Biochemist: The target is thymidylate kinase from Chromobacterium violaceum.

Target sequence: MSSEVRRGRFITLEGIDGAGKSTHLSFIRDWLARHGVDAAFTREPGGTPLSEKIRDLLLDPGTVASLDAEALLAFAARQQHIAEVIEPALAAGRWLVSDRFTDSTYAFQGGGRGVPFERIRALEDWVQRGLQPDLTLLFDLPTEVAAGRMAGTRVPDRFEQEAADFHRRVRAAYLRRAEEAPQRIAVLDASRGIADIQADIVLHLERLLERG

Starting minibinder: DDDDDDDIEELIDFIQDFLEENEDEMSKKQRNSAYKNLSALIELYENGDAGSEEAKEILRYLMKFVRKFYFRFF

Here is the predicted structure of the unmutated complex.
Amino acid sequence: MSSEVRRGRFITLEGIDGAGKSTHLSFIRDWLARHGVDAAFTREPGGTPLSEKIRDLLLDPGTVASLDAEALLAFAARQQHIAEVIEPALAAGRWLVSDRFTDSTYAFQGGGRGVPFERIRALEDWVQRGLQPDLTLLFDLPTEVAAGRMAGTRVPDRFEQEAADFHRRVRAAYLRRAEEAPQRIAVLDASRGIADIQADIVLHLERLLERG
Amino acid sequence: DDDDDDDIEELIDFIQDFLEENEDEMSKKQRNSAYKNLSALIELYENGDAGSEEAKEILRYLMKFVRKFYFRFF
């Protein structure tokens, strides 16, 4: 007579900076706890000593790396994170909530920086071996709303245009990912009020909790 | 209408706001380096030396650092 541990659920949060993910992460943590779900919380890039070192290397202004080298390093960090944190939690029956995962790579390196999706998919297949989130909450924020939050600062016009163009491409790539995986990726309009967004989050969490 | 205006004061304000908003994403070494360079740039600006080669080098470093975070990797 053995008690089989059911595999935990894997949830990811995605979106550009300024989409309110941290507020909703706190809400999700409280909701899961209230509903008796044992959940671990993590983020990317990072979550392991190796992954943090790779993050620091990539963010160092002195690091000069090709787009391919950067993608390989990001996926090396992700592989270690899966092996050391994500997979052990899920296998132990814990849910795992990650602030960002591979959809961020498609959005930022793919859409934003121009790495073809098929090259990212090759790395995804290699590293993840079929591992995918059970639910991805995509907090979609229109580019001009994100730019409007910068309007009260003294941002140089040239930099502002570059940032807006980048975020437009990132947003388009996120939405493309959602079209490709509509059963996994829930698109939430992040320009709405916090309570309205959280009501939609609850519907998705309830469906996920009911499965299994 | 400020398409071509790179007012150094506005850039300092932007970099300061950026660092405050994103410091939790930085390592201790990165935070220390960024704030040290920002303080040095502010001092040069206040002394009327914003056009110096030292100020230009500091600004290039800080903007490269800002760009790494804005266009960062995941």
């Amino acid at each position: 007579m053995s008690s089989e541990v059911r595999r935990g659920r894997f949830i990811t949060l995605e979106g550009i900076d300024g989409a309110g993910k941290s507020t909703h992460l706190s809400f999700i943590r409280d909701w899961l706890a209230r509903h008796g779900v044992d959940a671990a919380f993590t983020r990317e890039p990072g979550g392991t000593p190796l992954s943090e070192k790779i993050r620091d290397l990539l963010l160092d202004p002195g690091t000069v790396a090709s787009l391919d080298a950067e993608a390989l390093l990001a996926f090396a960090a992700r592989q270690q994170h899966i092996a050391e944190v994500i997979e052990p939690a899920l296998a132990a029956g814990r849910w795992l909530v990650s602030d960002r995962f591979t959809d961020s790579t498609y959005a930022f390196q793919g859409g934003g920086r121009g790495v073809p999706f098929e090259r990212i998919r090759a790395l995804e297949d290699w590293v993840q071996r079929g591992l995918q989130p059970d639910l991805t909450l995509l907090f979609d924020l229109p580019t001009e709303v994100a730019a409007g939050r910068m309007a009260g600062t003294r941002v140089p016009d040239r930099f502002e245009q570059e940032a807006a163009d980048f975020h437009r491409r990132v947003r388009a790539a996120y939405l493309r990912r959602a079209e490709e995986a509509p059963q996994r990726i829930a698109v939430l309009d992040a320009s709405r009020g916090i309570a309205d967004i959280q009501a939609d989050i609850v519907l998705h969490l309830e469906r996920l909790l009911e499965r299994g | 209408d400020d398409d071509d205006d790179d007012d150094i004061e506005e850039l300092i304000d932007f970099i300061q706001d950026f660092l405050e908003e994103n410091e939790d994403e930085m390592s201790k070494k990165q935070r220390n380096s960024a704030y040290k360079n920002l303080s040095a740039l502010i001092e040069l600006y206040e002394n009327g030396d914003a056009g110096s080669e030292e100020a230009k080098e500091i600004l290039r470093y800080l903007m490269k650092f800002v760009r790494k975070f804005y266009f960062r990797f995941f």

Structural biologist: All the structures and binding effects here are predictions rather than measurements, and could be mistaken.

Biochemist: Does D6W+M63G+K68N make this a better binder?

Structural biologist: No, a worse one, by prediction. In the binder's third helix, Gly63 loses methionine's contact with target Phe159. Lys68 hydrogen-bonds to the backbone of target Leu58 and Thr63, whereas the shorter asparagine reaches only Leu59. Trp6, in the first helix, gains target Pro156 and Phe159, apparently without compensating.

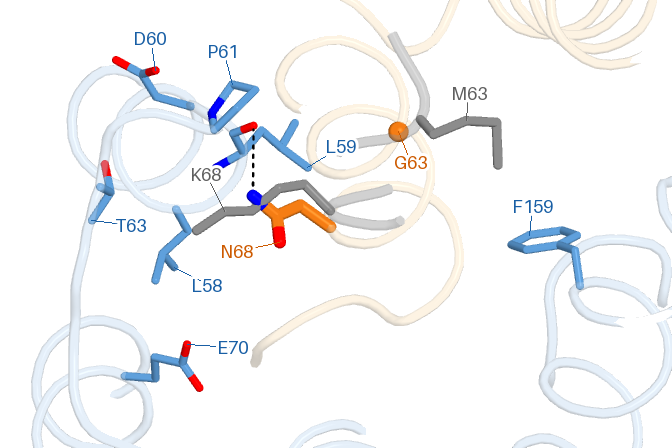
K68N and M63G near target Leu59, Thr63 and Phe159, with old side chains gray, new ones orange and target residues blue. Throughout, dashed lines are the polar contacts of just the one model drawn; the text counts only contacts that most of the models share.

Biochemist: Is D2E+F74I bad news for binding?

Structural biologist: Neither good nor bad, in the model. Binder position 2 has no lasting contact either way. The terminal Phe74 lies against target Pro45, Arg100, Ser104 and Phe108, while isoleucine keeps only Pro45, so that ring seems dispensable.

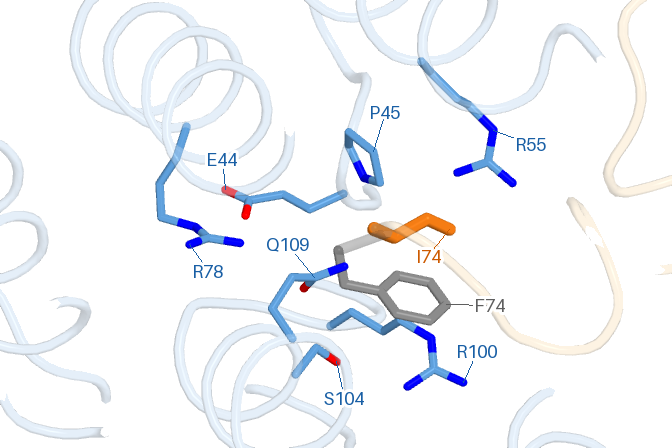
F74I with target Pro45, Arg100 and Ser104.

Biochemist: What's the verdict on D6N+F14N+F69K+Y70F?

Structural biologist: Unfavourable, with weaker predicted binding. Phe14, in the binder's first helix, covers the target loop from Arg154 to Pro156, plus Phe159; asparagine retains only Val155. Lys69 trades target Leu59 for a salt bridge to target Asp17, Phe70 moves off target Phe159, and Asn6 stays idle. Lost nonpolar packing is a plausible cause.

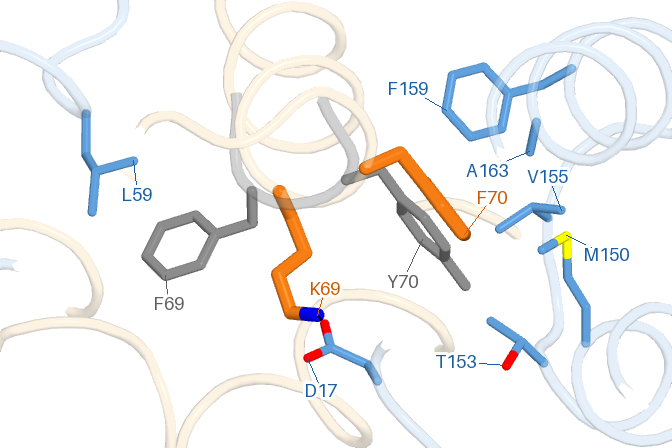
Y70F and F69K with target Asp17, Leu59, Met150 and Phe159.

Biochemist: What's the likely effect of D3T+F14W+E25Q+R67M?

Structural biologist: Likely a loss in binding. The model cannot place this binder reliably, so I can't describe new contacts. The changes remove the charges that pair binder Glu25 with target Arg55 and binder Arg67 with target Glu162, and enlarge the ring at 14, but I can't apportion blame.

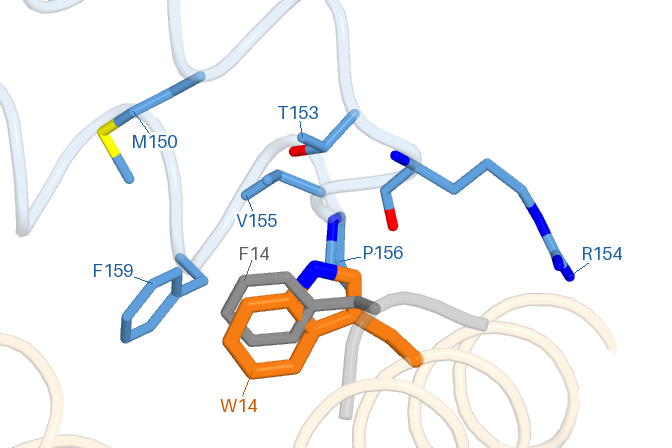
F14W with target Arg154, Val155, Pro156 and Phe159.

Biochemist: Does D4E+E10Q+D13N+D17I improve the binder?

Structural biologist: No, it's predicted to be no different. Along the first helix, Gln10 and Ile17 turn glancing contacts into packing against target Arg154 and Thr153, respectively. Asn13 drifts off target Arg154, and Glu4 makes no lasting contact. This edge of the interface appears tolerant.

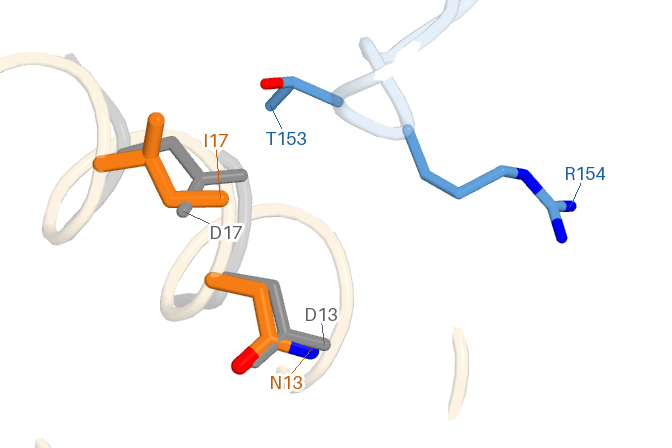
D17I and D13N with target Thr153 and Arg154.

Biochemist: Is F14R+F71R bad news?

Structural biologist: Yes, the prediction says so. Binder Arg14 forms salt bridges with target Asp157 and Glu160 but leaves Phe159. In the third helix, Phe71 rests on target Phe159, Glu162, Ala163 and Phe166. Arginine there pairs with Glu162, but also gives up Phe159 and approaches target Arg113 and Arg169. Repulsion and lost aromatic packing may outweigh the new bridges.

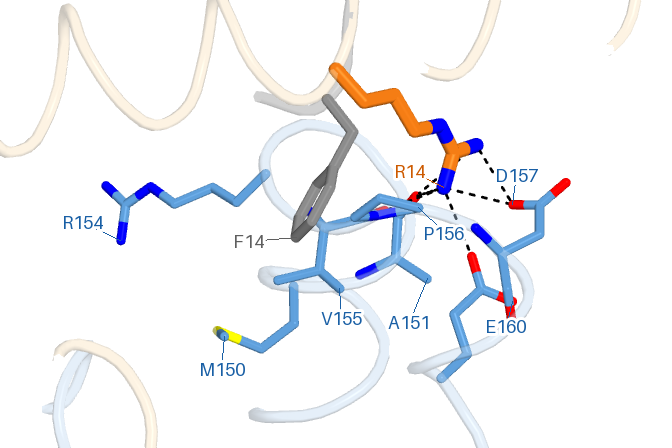
F14R with target Val155, Pro156, Asp157 and Glu160.

Biochemist: What's the verdict on D6W+K68Q+F73N?

Structural biologist: Unfavourable: modelled binding weakens. Binder Trp6 again finds the target's Pro156 and Phe159, but Gln68 loses lysine's backbone hydrogen bonds. In the binder's tail, Phe73 sits against target Leu58, Glu70 and Gln109, whereas asparagine only grazes Gln109 and Arg113. The neighbouring tail residues lose hydrogen bonds too, which may contribute.

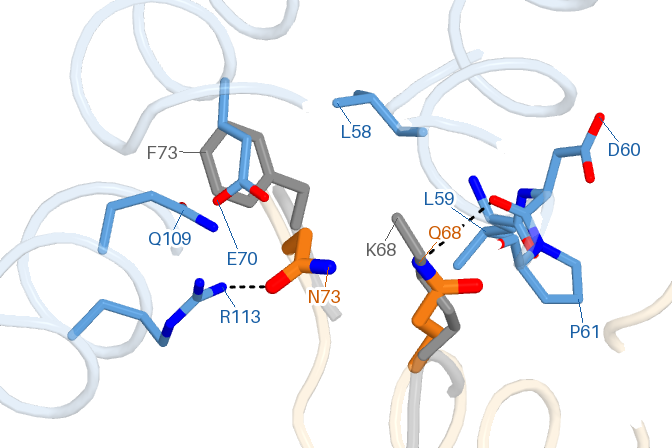
F73N and K68Q with target Leu58, Pro61, Gln109 and Arg113.

Biochemist: What's the likely effect of S27K+F71K?

Structural biologist: Likely a large loss in binding, with no dependable placement of the binder. Ser27, in a binder loop, only brushes target Asp56 in the parent sequence. Lys71 replaces a well-packed ring with a positive charge, presumably near target Arg113. That echoes the arginine result, though neither change is isolated.

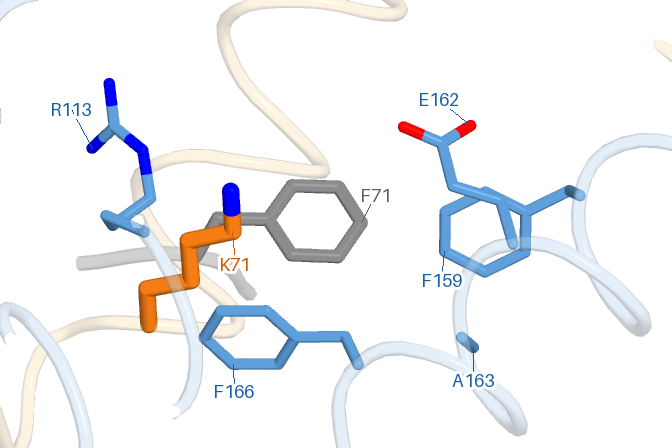
F71K with target Arg113, Phe159, Glu162 and Phe166.

Biochemist: Does D3W+D4A+K68L+F74H give a better binder?

Structural biologist: No, predicted binding is about the same. Leu68 lacks lysine's hydrogen bonds but lies along target Leu59, Asp60 and Pro61, so packing may substitute for them. Near the binder's start, Trp3 gains target Phe159 and Ala4 stays clear. His74 sheds nearly all of phenylalanine's contacts.

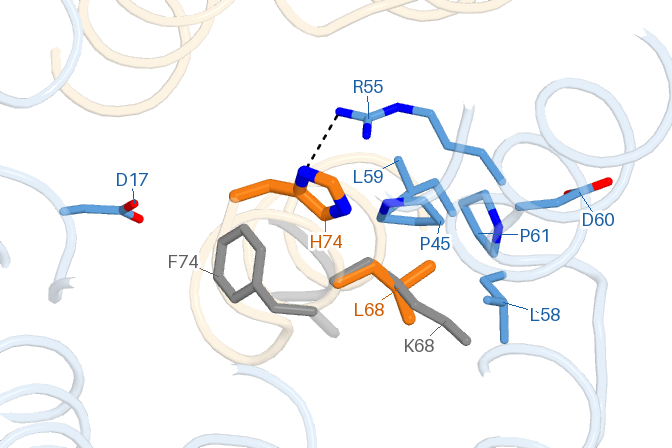
F74H and K68L with target Asp17, Leu59, Asp60 and Pro61, the old binder overlaid on the new pose.

Biochemist: Is E25Y+F65L+V66R bad news for binding?

Structural biologist: Neither good nor bad, as computed, although the binder shifts. Tyr25 loses the salt bridge to target Arg55 but keeps the backbone hydrogen bond. In the third helix, Leu65 still touches target Pro61, while Arg66 leaves target Phe159. New hydrogen bonds from binder Gln30 and Arg72 may offset the losses.

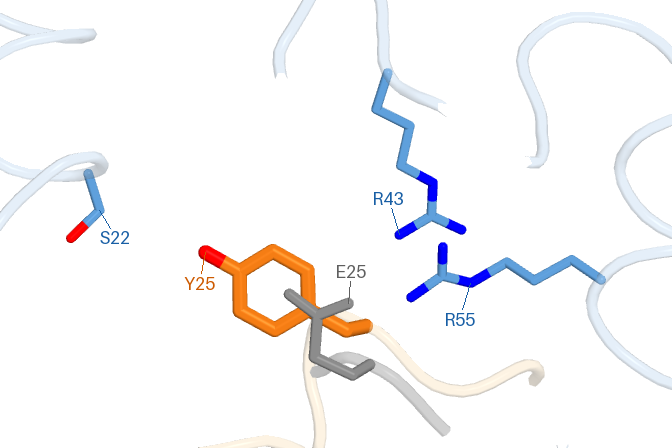
E25Y with target Ser22, Arg43 and Arg55.

Biochemist: What's the verdict on D2N+E10Q+Y70L?

Structural biologist: Neutral, with predicted binding unchanged. Binder positions 2 and 10 contribute little before or after. Leu70 loses tyrosine's contact with target Met150 but keeps Phe159, suggesting that this third-helix position doesn't need a ring.

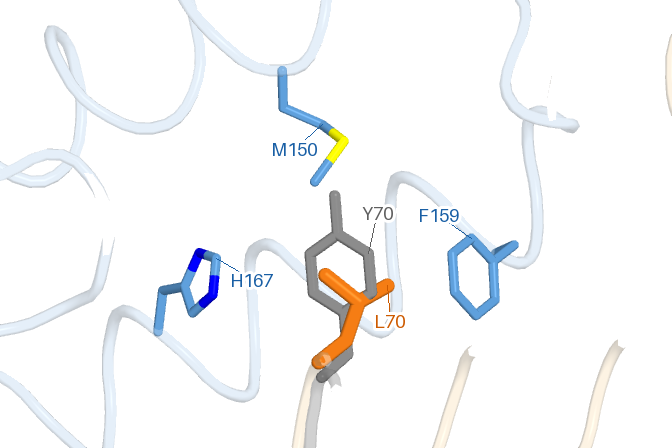
Y70L with target Met150, Phe159 and His167.

Biochemist: What's the likely effect of L11W+F74V?

Structural biologist: Likely a gain in binding, and this becomes the parent sequence. In the first helix, Leu11 reaches only target Pro156; tryptophan's broad ring spans Pro156 and Phe159. Val74 leaves phenylalanine's site for target Arg113, while binder Arg72 settles against target Arg100 and Phe108. Earlier steps replacing Phe74 were neutral, so I suspect the tryptophan, but cannot separate the two.

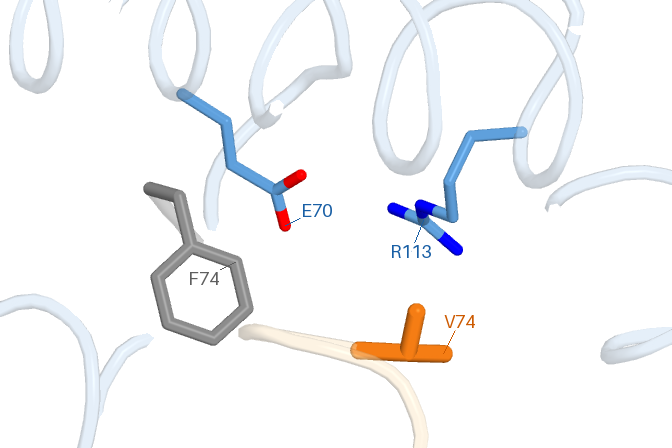
F74V with target Glu70 and Arg113, the old binder overlaid on the new pose.

Biochemist: Does R67V+F71E+F73A improve on that?

Structural biologist: No, it's predicted to be worse. Binder Val67 loses the salt bridge to target Glu162. Glu71 gains one with target Arg113 and keeps Phe166, but leaves Phe159. Ala73 exchanges target Pro45, Leu58, Leu59 and Glu70 for Arg100 and Phe108. The combined losses seem to dominate, without implicating any one change.

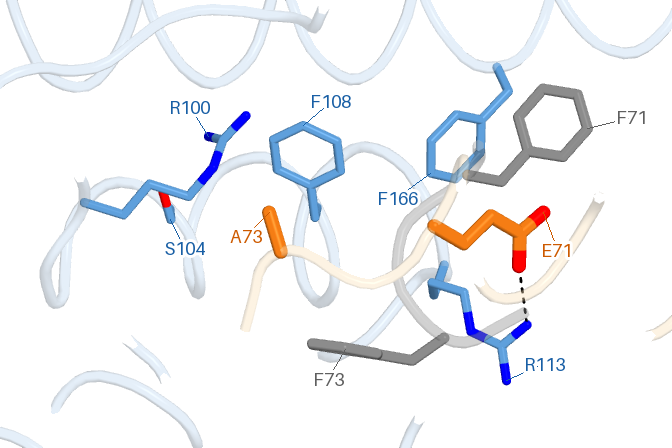
F73A and F71E with target Arg100, Phe108, Arg113 and Phe166, the old binder overlaid on the new pose.

Biochemist: Is Y61W+F73G bad news?

Structural biologist: Yes, in the model. Binder Trp61 rests on target Pro61 just as tyrosine does. Gly73 swaps all the ring's packing for a backbone hydrogen bond to target Arg100. Binder Arg72 switches its salt bridge from target Asp17 to Glu70, and binder Glu25 loses its bridge to target Arg55. That overall exchange appears unprofitable.

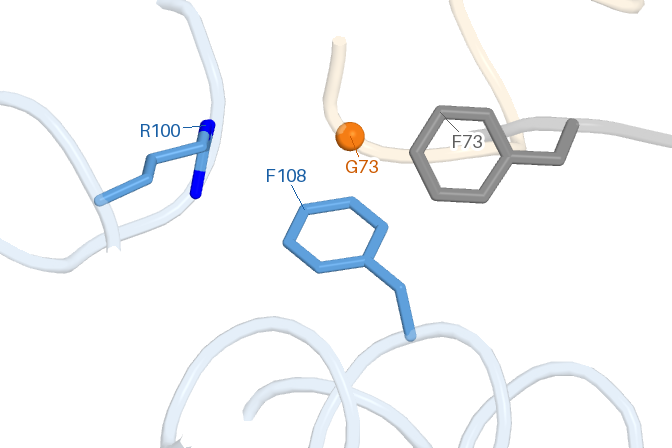
F73G with target Arg100 and Phe108.

Biochemist: What's the verdict on F14Y+Y70R+F73G?

Structural biologist: Favourable: predicted binding improves, making this the parent sequence. Binder Tyr14 keeps a ring on target Val155 and Phe159, though not Pro156. Arg70 only skims the Met150, Phe159 and Ala163 patch that tyrosine occupies on the target. Gly73 again bonds to target Arg100, and this time binder Glu25 gains a salt bridge with target Arg43. The contacts don't clearly explain the gain, but the glycine's effect may depend on its companions.

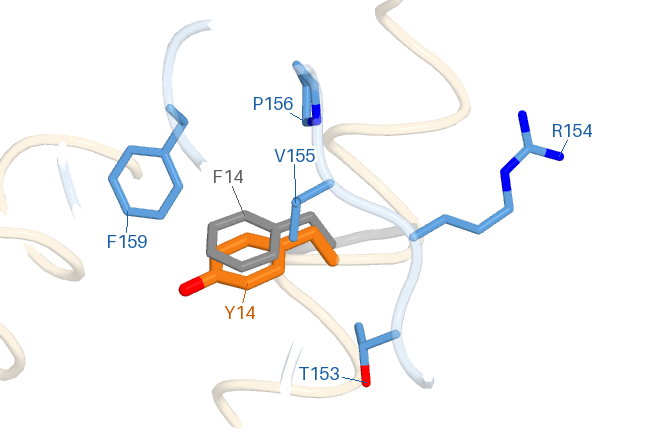
F14Y with target Val155, Pro156 and Phe159.

Biochemist: What's the likely effect of E10L+F71M?

Structural biologist: Likely a loss in binding. Binder Leu10 moves from target Pro156 to Arg154. Met71 keeps only target Phe166 from the ring's contacts, with no salt bridge in return. The binder's tail also loses its backbone hydrogen bonds to target Arg100, so the cost may be shared.

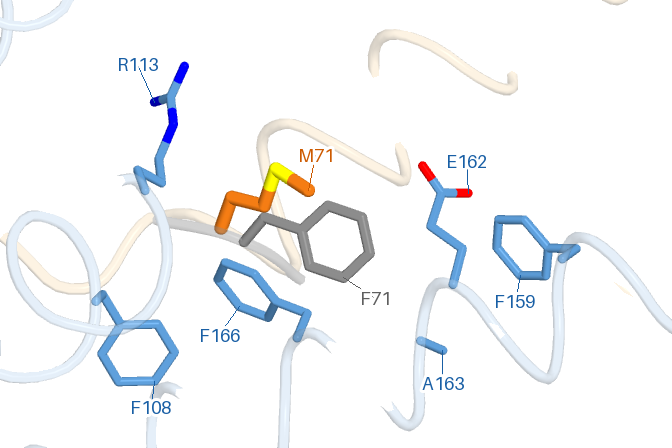
F71M with target Phe159, Glu162, Ala163 and Phe166.

Biochemist: Does N22Y+Y61W+F65L+F71E make a better binder?

Structural biologist: Yes, by prediction it does, and it's carried forward. In the first helix, Asn22 has no lasting contact, whereas tyrosine reaches target Asp17, packing against it and forming a hydrogen bond. Binder Trp61 and Leu65 both stay on target Pro61. Glu71 keeps target Phe166 and pairs with Arg113, which may repay the lost ring. The other three changes have each appeared in neutral or losing steps, so Tyr22 is a tempting explanation, though an unproven one.

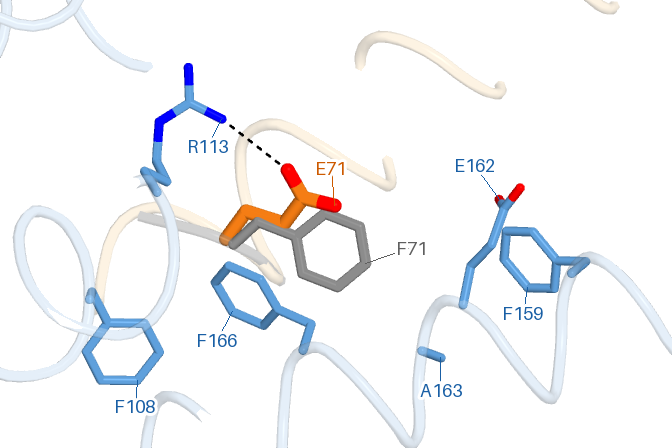
F71E with target Arg113, Phe159 and Phe166.

Biochemist: Which design is best overall?

Structural biologist: That one, carrying L11W+F14Y+N22Y+Y61W+F65L+Y70R+F71E+F73G+F74V. It's predicted to bind far better than the starting design, with a confidently modelled interface.

Final sequence: DDDDDDDIEEWIDYIQDFLEEYEDEMSKKQRNSAYKNLSALIELYENGDAGSEEAKEILRWLMKLVRKFRERGV

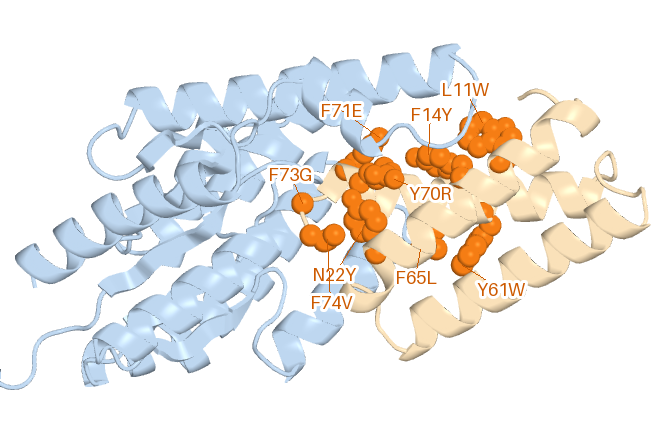
The final complex, with the target pale blue, the binder pale orange and side chains that differ from the start as orange spheres.

Biochemist: So what does this target want from a binder?

Structural biologist: The predictions favour covering two nonpolar patches. The target's Val155, Pro156 and Phe159 take aromatic rings, tryptophan at binder position 11 and tyrosine or phenylalanine at 14, supported by Met63 and Arg67. The target's Leu59 and Pro61 take hydrophobic side chains at binder positions 61, 65 and 69, while Lys68 hydrogen-bonds to the nearby target backbone.

Around those patches, they favour matched polar partners: binder Glu25 with target Arg43 and Arg55, binder Arg67 with target Glu162, binder Arg72 with target Glu70, and binder Tyr22 with target Asp17. Binder position 71 suits phenylalanine or, in the right combination, glutamate facing target Arg113. Position 74 can be small, while glycine at 73 depends on context.

They argue against a positive charge at binder position 71, asparagine or arginine at 14, and asparagine or glutamine at 68. Extra salt bridges don't reliably repay lost packing, and since every step combines changes, each of these preferences remains an inference.